A nanobody against a Parvularcula Hpt domain

The target is an Hpt domain-containing protein from Parvularcula. The site is mostly helical, mixing charged and hydrophobic side chains. The structures and binding effects here are model predictions and should not be taken for experimental findings.

Target sequence: MTDQAIDFDHLDRYVAGDAALRDEVLTIFEGQVARCLRLLNPEGPNEEWRSIAHALKGASRGIGAWTVGAYCERAEKMTGTDEDVFEVRVALKEQIQSSVDEALTAIRELRRTA

Starting nanobody: QVQLQESGGGLEQPGGSLRLSCATSGVFDIIVGMGWYRQAPGKQRELVATFIGVRRKTYADFVEGRFTISRDNAKNTVYLQMNGLRPEDTAVYYCHAKLVSLDTDKVESYWGQGTQVTVSS

Predicted starting complex, target first:
């Protein structure tokens, strides 16, 4: 786990320094991760699991939440019939949730100090 | 490189209590599961209780609500609170962890050296 939940240099470049756009992008991210985490089911079909993990990966990388994206990439690959798949999915979802919580805290702090 | 160290075993009377501890050291990526197995003489090693991930708990049927697994995430330590001990709980208790290593991206199992729990009749 890194000290930086969101790479704000990346995010600021993405929005070209526009604070209003940054806030809008972060709000969209918040909605996307909340929805995806509700739907991310370790017991679900492979294609559903992969699709949700993929969406979380894209959303996270878009705002510079690299740690979230990394866990999602690993989750995206956790398909198949291996007996450990369910247990690994449970563990990865927990890591994704934890890293998302850190990113959400960083967003909250950014908004409070702006 | 990963090591598991158990402690807390000992001798108890029926109905007594013990608390087992297992600390993890070394370098790894993800804890997939961590918990306790036991092995009595002449028997196969069997699951007692384990975490799947860091929140979800599973207990063997024979536990019957007597044991509680818990963890301290800051210390990578897992505990087994054993209440209502019975002579049939006598066994060596092993800490077990399933981890994904940084280098191989594979699930690997690690075992502690075991701690003896003896419940006299």
């Amino acid at each position: 786990m890194t000290d930086q939940a969101i790479d704000f240099d990346h995010l600021d470049r993405y929005v070209a320094g526009d604070a209003a756009l940054r806030d809008e992008v972060l709000t969209i991210f918040e909605g996307q991760v909340a929805r995806c985490l509700r739907l991310l089911n370790p017991e679900g079909p492979n294609e559903e699991w992969r699709s949700i993990a993929h969406a979380l990966k894209g959303a996270s990388r878009g705002i510079g939440a690299w740690t979230v994206g990394a866990y999602c990439e690993r989750a995206e690959k956790m398909t198949g019939t291996d007996e450990d798949v369910f247990e690994v999915r449970v563990a990865l979802k927990e890591q994704i949730q934890s890293s998302v919580d850190e990113a959400l805290t960083a967003i909250r702090e950014l908004r409070r100090t702006a | 490189q990963v090591q598991l160290q158990e402690s807390g075993g000992g001798l108890e009377q029926p109905g007594g209590s013990l608390r087992l501890s297992c600390a993890t050291s070394g370098v790894f990526d993800i804890i997939v599961g961590m918990g306790w197995y036991r092995q009595a003489p002449g028997k196969q090693r069997e699951l007692v209780a384990t975490f799947i991930g860091v929140r979800r708990k599973t207990y063997a049927d024979f536990v019957e609500g007597r044991f509680t697994i818990s963890r301290d995430n800051a210390k990578n330590t897992v505990y087994l609170q054993m209440n209502g001990l019975r002579p049939e709980d006598t066994a060596v208790y092993y800490c077990h962890a399933k981890l994904v290593s940084l280098d191989t991206d594979k699930v690997e199992s690690y075992w502690g050296q075991g701690t003896q729990v003896t419940v006299s009749s």

Numbering runs sequentially along each chain, without an antibody scheme. Every swap is in the binder, and the starting design is the first lead.

Round 1 puts asparagine in place of Gly53, which grazes target Val90, Ala91 and Glu94, and arginine in place of Val54, which makes a backbone hydrogen bond to Glu94. This variant is predicted to be the weaker binder. It finds no reliable pose, perhaps because position 53 has little room.

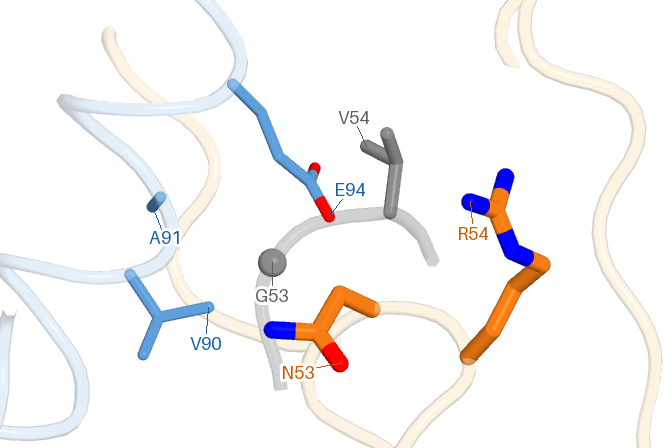
Asn53 and Arg54 by target Val90, Ala91 and Glu94, with old side chains gray, new ones orange and target residues blue. Only one of the repeated predictions is pictured each time, with dashes for its possible hydrogen bonds; a bond that most other predictions lack is treated as absent in the text.

Round 2 tries glutamine in place of the same Val54 and phenylalanine in place of Val100, which brushes target Arg74. Under these swaps, predicted binding is far better, and the variant becomes the current lead. Gln54 keeps the backbone bond and packs against Glu94, while Phe100 reaches target Arg74, Met78 and Val88, probably covering hydrophobic surface that valine cannot. Binder Leu102 also engages Arg74, as binder Asp29 lets go.

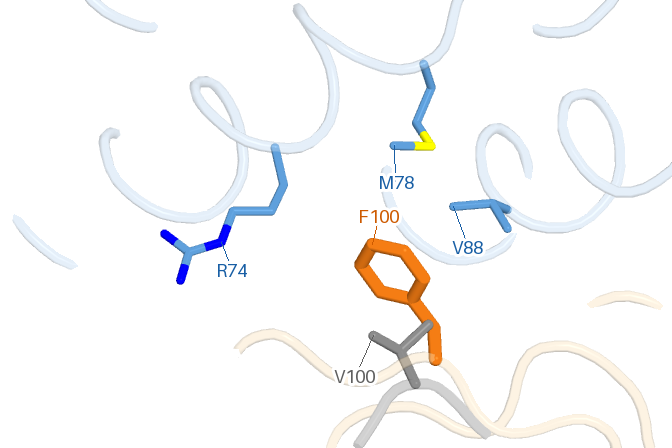
Phe100 with target Arg74, Met78 and Val88.

Round 3 considers leucine in place of Asp105, salt-bridged to target Arg74 and Lys77, and threonine in place of Val107, which rests against target Asp84. Predicted affinity is raised, and both swaps carry forward. Leu105 lies against the two basic side chains, and Thr107 adds a hydrogen bond to Asp84. Exposed salt bridges may be worth less here than packing, though either swap could account for the gain.

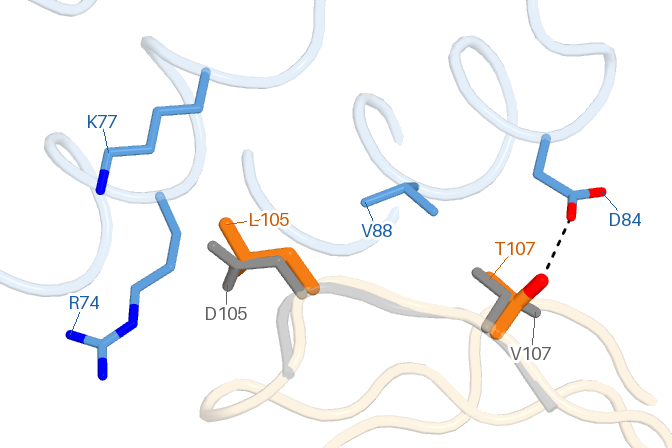
Leu105 and Thr107 with target Arg74, Lys77 and Asp84.

Round 4 brings threonine in place of Ile30, which packs against target Gln95, and glutamate in place of Arg55, backbone-bonded to target Glu94. Introducing them lowers predicted affinity. Thr30 hardly reaches the target, and Glu55 keeps the bond but sets its charge beside Glu94, a likely repulsion.

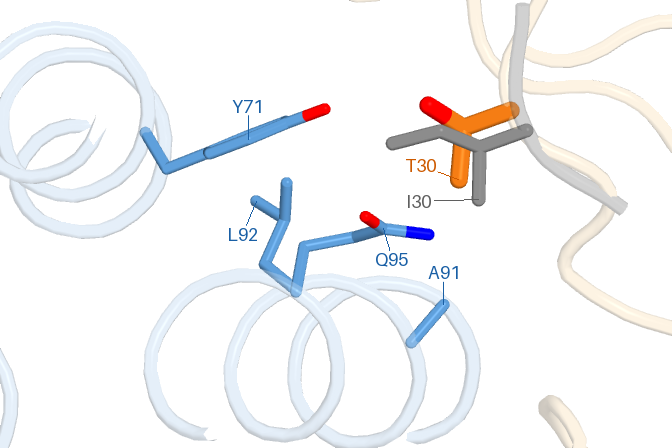
Thr30 near target Ala91 and Gln95.

Round 5 has lysine in place of Val32, seated on target Glu87, Val88 and Ala91, and glutamate in place of Asp103, which skims target Arg74. The variant is modelled as much the weaker binder. No dependable pose emerges, possibly because lysine brings charge onto a hydrophobic patch.

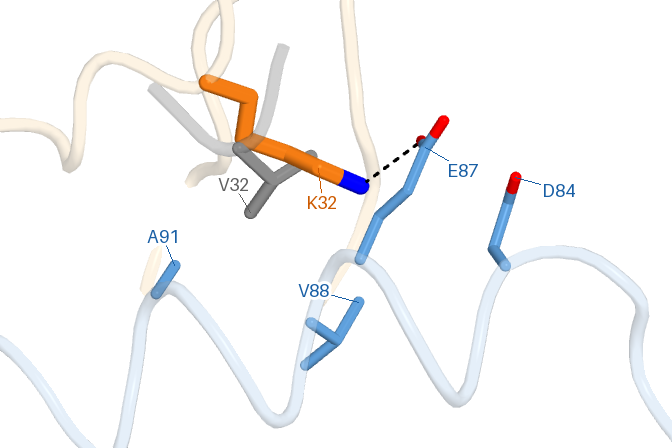
Lys32 by target Glu87, Val88 and Ala91.

Round 6 tests arginine in place of Gln54, backbone-bonded to target Glu94, and asparagine in place of Leu105, packed against target Arg74 and Lys77. Predicted binding is worse. Arg54 keeps the bond and packs on Glu94, whereas Asn105 nearly loses contact, making it the likelier cause.

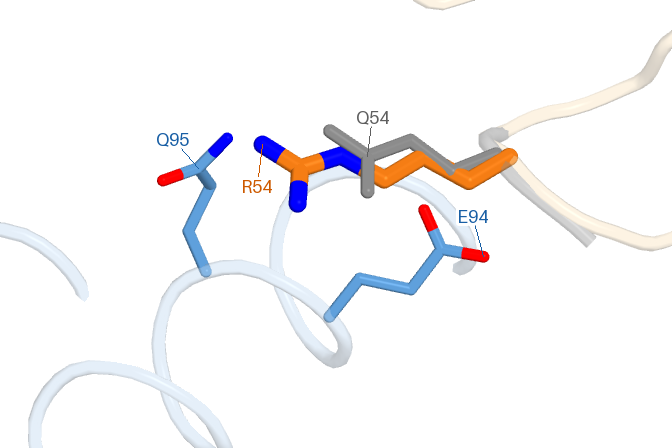
Arg54 with target Glu94 and Gln95.

Round 7 considers isoleucine in place of Leu102, which packs against target Tyr71 and Arg74 with a backbone bond to the latter, and aspartate in place of Thr107, hydrogen-bonded to target Asp84. Computed affinity is sharply lowered. The pose is uncertain. Aspartate may repel Asp84, and isoleucine's earlier branch may fit poorly.

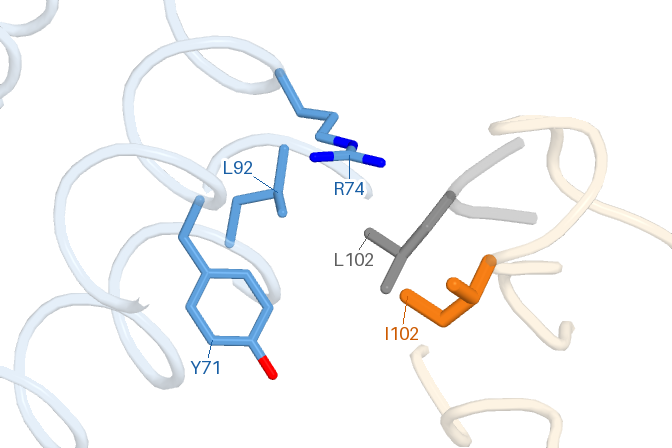
Ile102 by target Tyr71 and Arg74, laid onto the earlier design's pose.

Round 8 puts lysine in place of Gly33, which has no steady contact, and threonine in place of Asp103, at the fringe of target Arg74. Introducing them raises predicted affinity, giving a new current lead. Lys33 forms a salt bridge with target Glu87, while Thr103 holds no lasting contact. The bridge is the plausible source, though it is not tested alone.

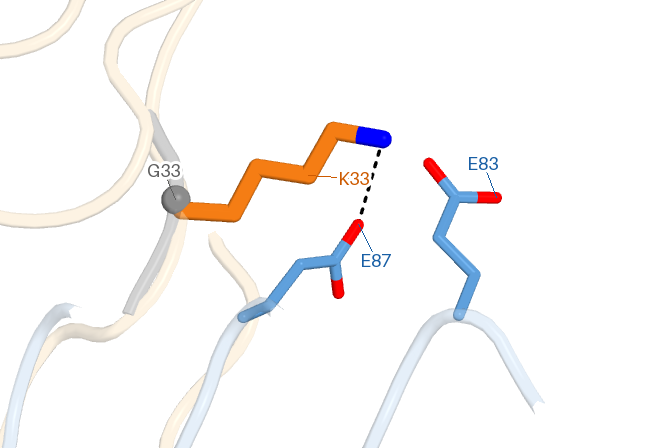
Lys33 with target Glu83 and Glu87.

Round 9 tries tyrosine in place of Val32, now on target Val88 and Ala91, and lysine in place of Gln54, backbone-bonded to target Glu94. This is the weaker binder in the prediction. Lys54 keeps the bond. Tyr32 reaches target Asp84 and Glu87 but leaves Ala91, and binder Lys98 loses its bridge to Glu87, suggesting that the ring crowds it.

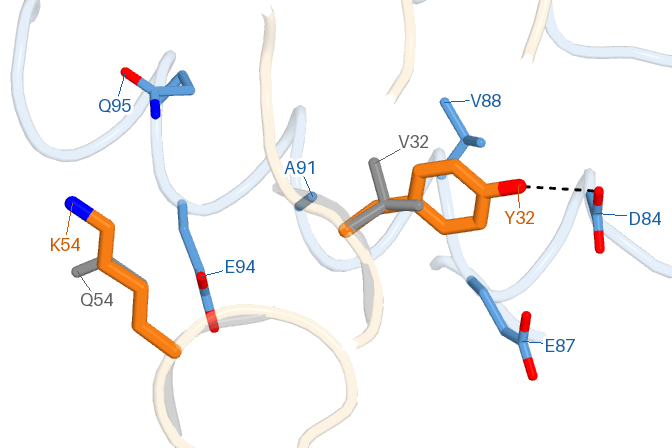
Tyr32 and Lys54 with target Asp84, Glu87, Val88 and Glu94.

Round 10 has tyrosine in place of Gly53, close to target Val90, Ala91 and Glu94, and tryptophan in place of Leu102, on target Tyr71 and Arg74. Modelled binding is far worse. With no trustworthy pose, crowding by either ring is only a guess.

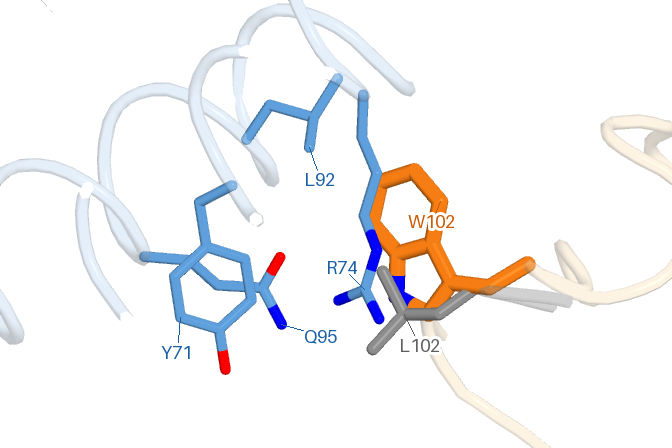
Trp102 by target Tyr71, Arg74 and Leu92.

Round 11 considers glutamate in place of that same Leu102 and valine in place of Thr107, the hydrogen-bond partner of target Asp84. Expected affinity is lowered. Glu102 gains a salt bridge to target Arg74 but gives up Tyr71 and the backbone bond, and Val107 merely packs on Asp84. The bridge apparently cannot repay these losses.

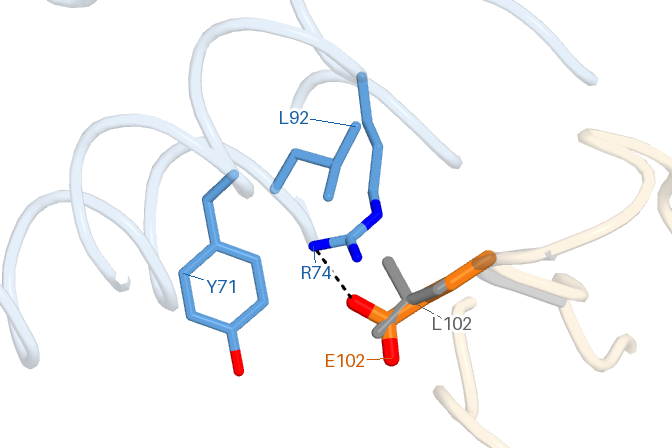
Glu102 with target Tyr71 and Arg74.

Round 12 brings asparagine in place of Arg56, which bridges to target Glu43 and packs against Phe86, and again tryptophan in place of Leu102, on target Tyr71 and Arg74. Introducing them greatly lowers predicted affinity. Asn56 loses both contacts, and Trp102 shifts toward target Met78 and Leu92, dropping Tyr71 and the backbone bond. Both probably cost something.

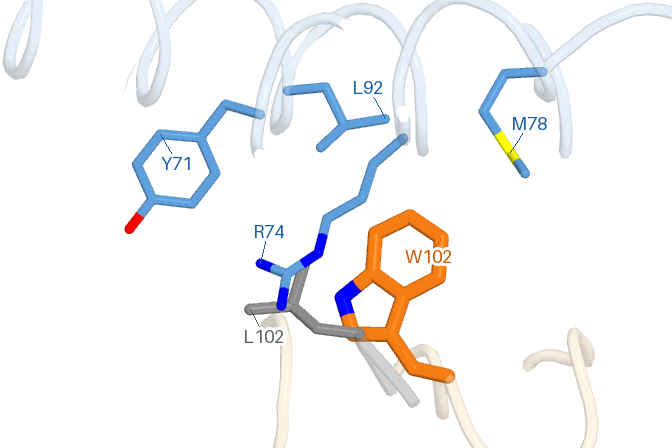
Trp102 with target Arg74, Met78 and Leu92.

Round 13 tests lysine in place of Ile52, packed against target Phe86, Glu87 and Val90, and tyrosine in place of Arg55, backbone-bonded to target Glu94. The variant is predicted to be a far weaker binder. It has no settled pose, perhaps because lysine suits the greasy Phe86 and Val90 poorly.

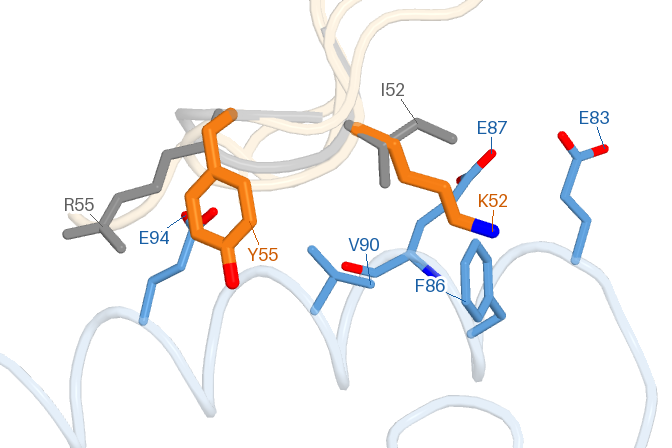
Lys52 and Tyr55 by target Phe86, Val90 and Glu94, laid onto the earlier design's pose.

Round 14 puts phenylalanine in place of Val32, on target Val88 and Ala91, and valine in place of Phe100, on target Met78, Val88 and Leu92. Computed binding is worse. Val100 retains only Val88, and with Phe32, as with tyrosine, binder Lys98 loses target Glu87. Position 32 seems to favor a small side chain and position 100 a large one.

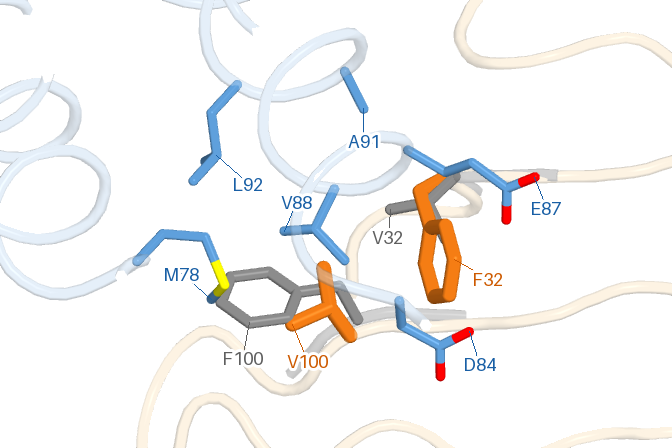
Phe32 and Val100 with target Met78, Glu87, Val88 and Leu92.

Round 15 considers histidine in place of both Gly53, near target Val90 and Ala91, and Arg55, backbone-bonded to target Glu94. Predicted affinity is lowered by a wide margin. No convincing pose appears, again consistent with tight space at 53.

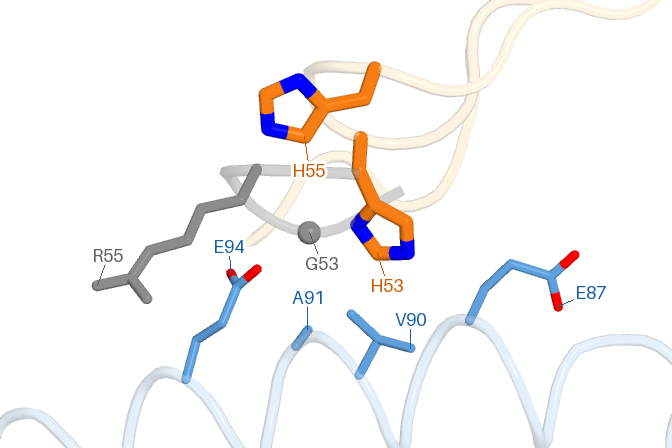
His53 and His55 by target Val90, Ala91 and Glu94.

Round 16 tries phenylalanine in place of that same Gly53 and leucine in place of Phe100, on target Met78, Val88 and Leu92. Introducing them steeply lowers modelled affinity. The pose is unresolved, as with every replacement of Gly53, which points to glycine's size or backbone flexibility, although another swap always accompanies it.

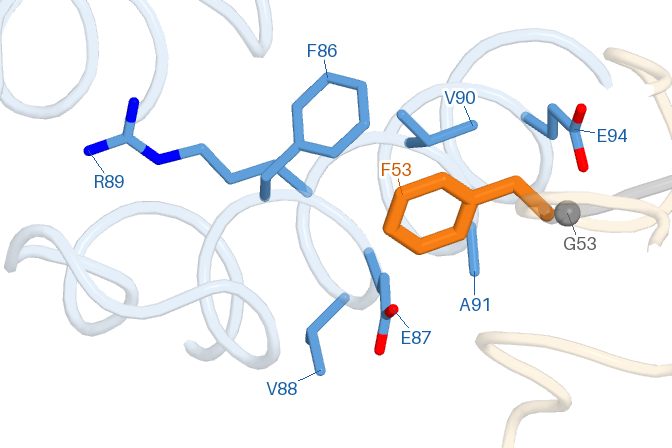
Phe53 by target Val90, Ala91 and Glu94, laid onto the earlier design's pose.

Round 17 has tyrosine in place of Phe100, on that same patch, and asparagine in place of Leu102, on target Tyr71 and Arg74. This variant is expected to be much the weaker binder. Tyr100 loses target Leu92, and Asn102 loses Tyr71 and the backbone bond. Added polarity probably suits neither spot.

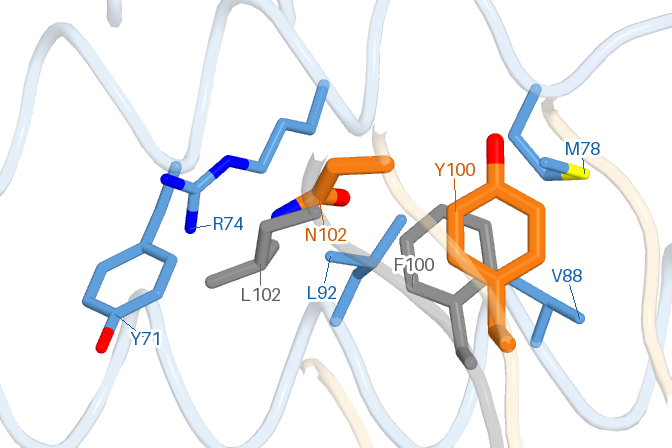
Tyr100 and Asn102 with target Tyr71, Arg74, Met78 and Val88.

Round 18 brings asparagine in place of Ile30, now only skimming target Tyr71, Ala91, Leu92 and Gln95, and glycine in place of Phe100, on target Met78, Val88 and Leu92. Predicted binding is far worse. Asn30 just grazes Gln95 and Gly100 makes no steady contact, so the missing ring is the likelier cause.

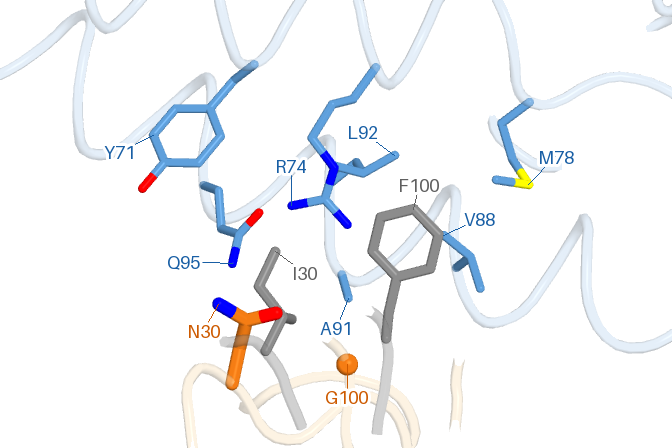
Asn30 and Gly100 with target Met78, Val88, Leu92 and Gln95.

The best design is the round 8 lead, carrying Lys33, Gln54, Phe100, Thr103, Leu105 and Thr107. It is predicted to bind far better than the start, with a confidently modelled interface.

Final nanobody: QVQLQESGGGLEQPGGSLRLSCATSGVFDIIVKMGWYRQAPGKQRELVATFIGQRRKTYADFVEGRFTISRDNAKNTVYLQMNGLRPEDTAVYYCHAKLFSLTTLKTESYWGQGTQVTVSS

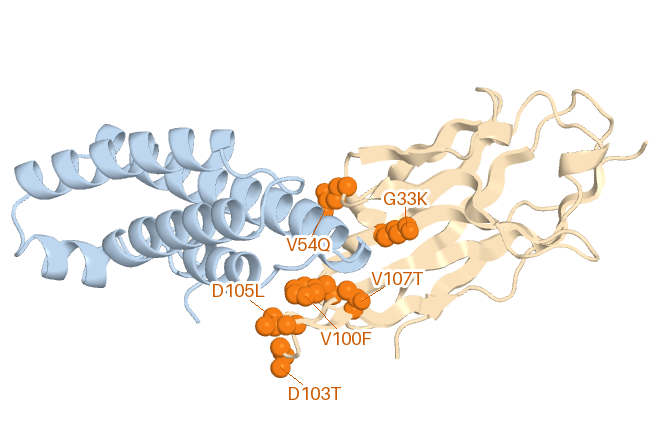
The final complex, with the target pale blue, the binder pale orange and side chains changed from the start as orange spheres.

Since swaps come in pairs, each preference is an inference. In CDR3, the predictions favor phenylalanine at 100 over target Met78, Val88 and Leu92, leucine at 102 against Tyr71 and Arg74, and leucine at 105 along Arg74. They favor compact hydrophobic residues at binder 32, on target Val88 and Ala91, and at binder 52, on Phe86 and Val90.

The target's acids appear to want complementary partners from the binder: Lys33 and Lys98 for Glu87, Lys98 and Thr107 for Asp84, Arg56 for Glu43, and backbone bonds from Gln54 and Arg55 to Glu94. The predictions disfavor any side chain tried at 53, rings or lysine at 32, polar replacements at the packing positions, and acidic residues facing target Asp84 or Glu94.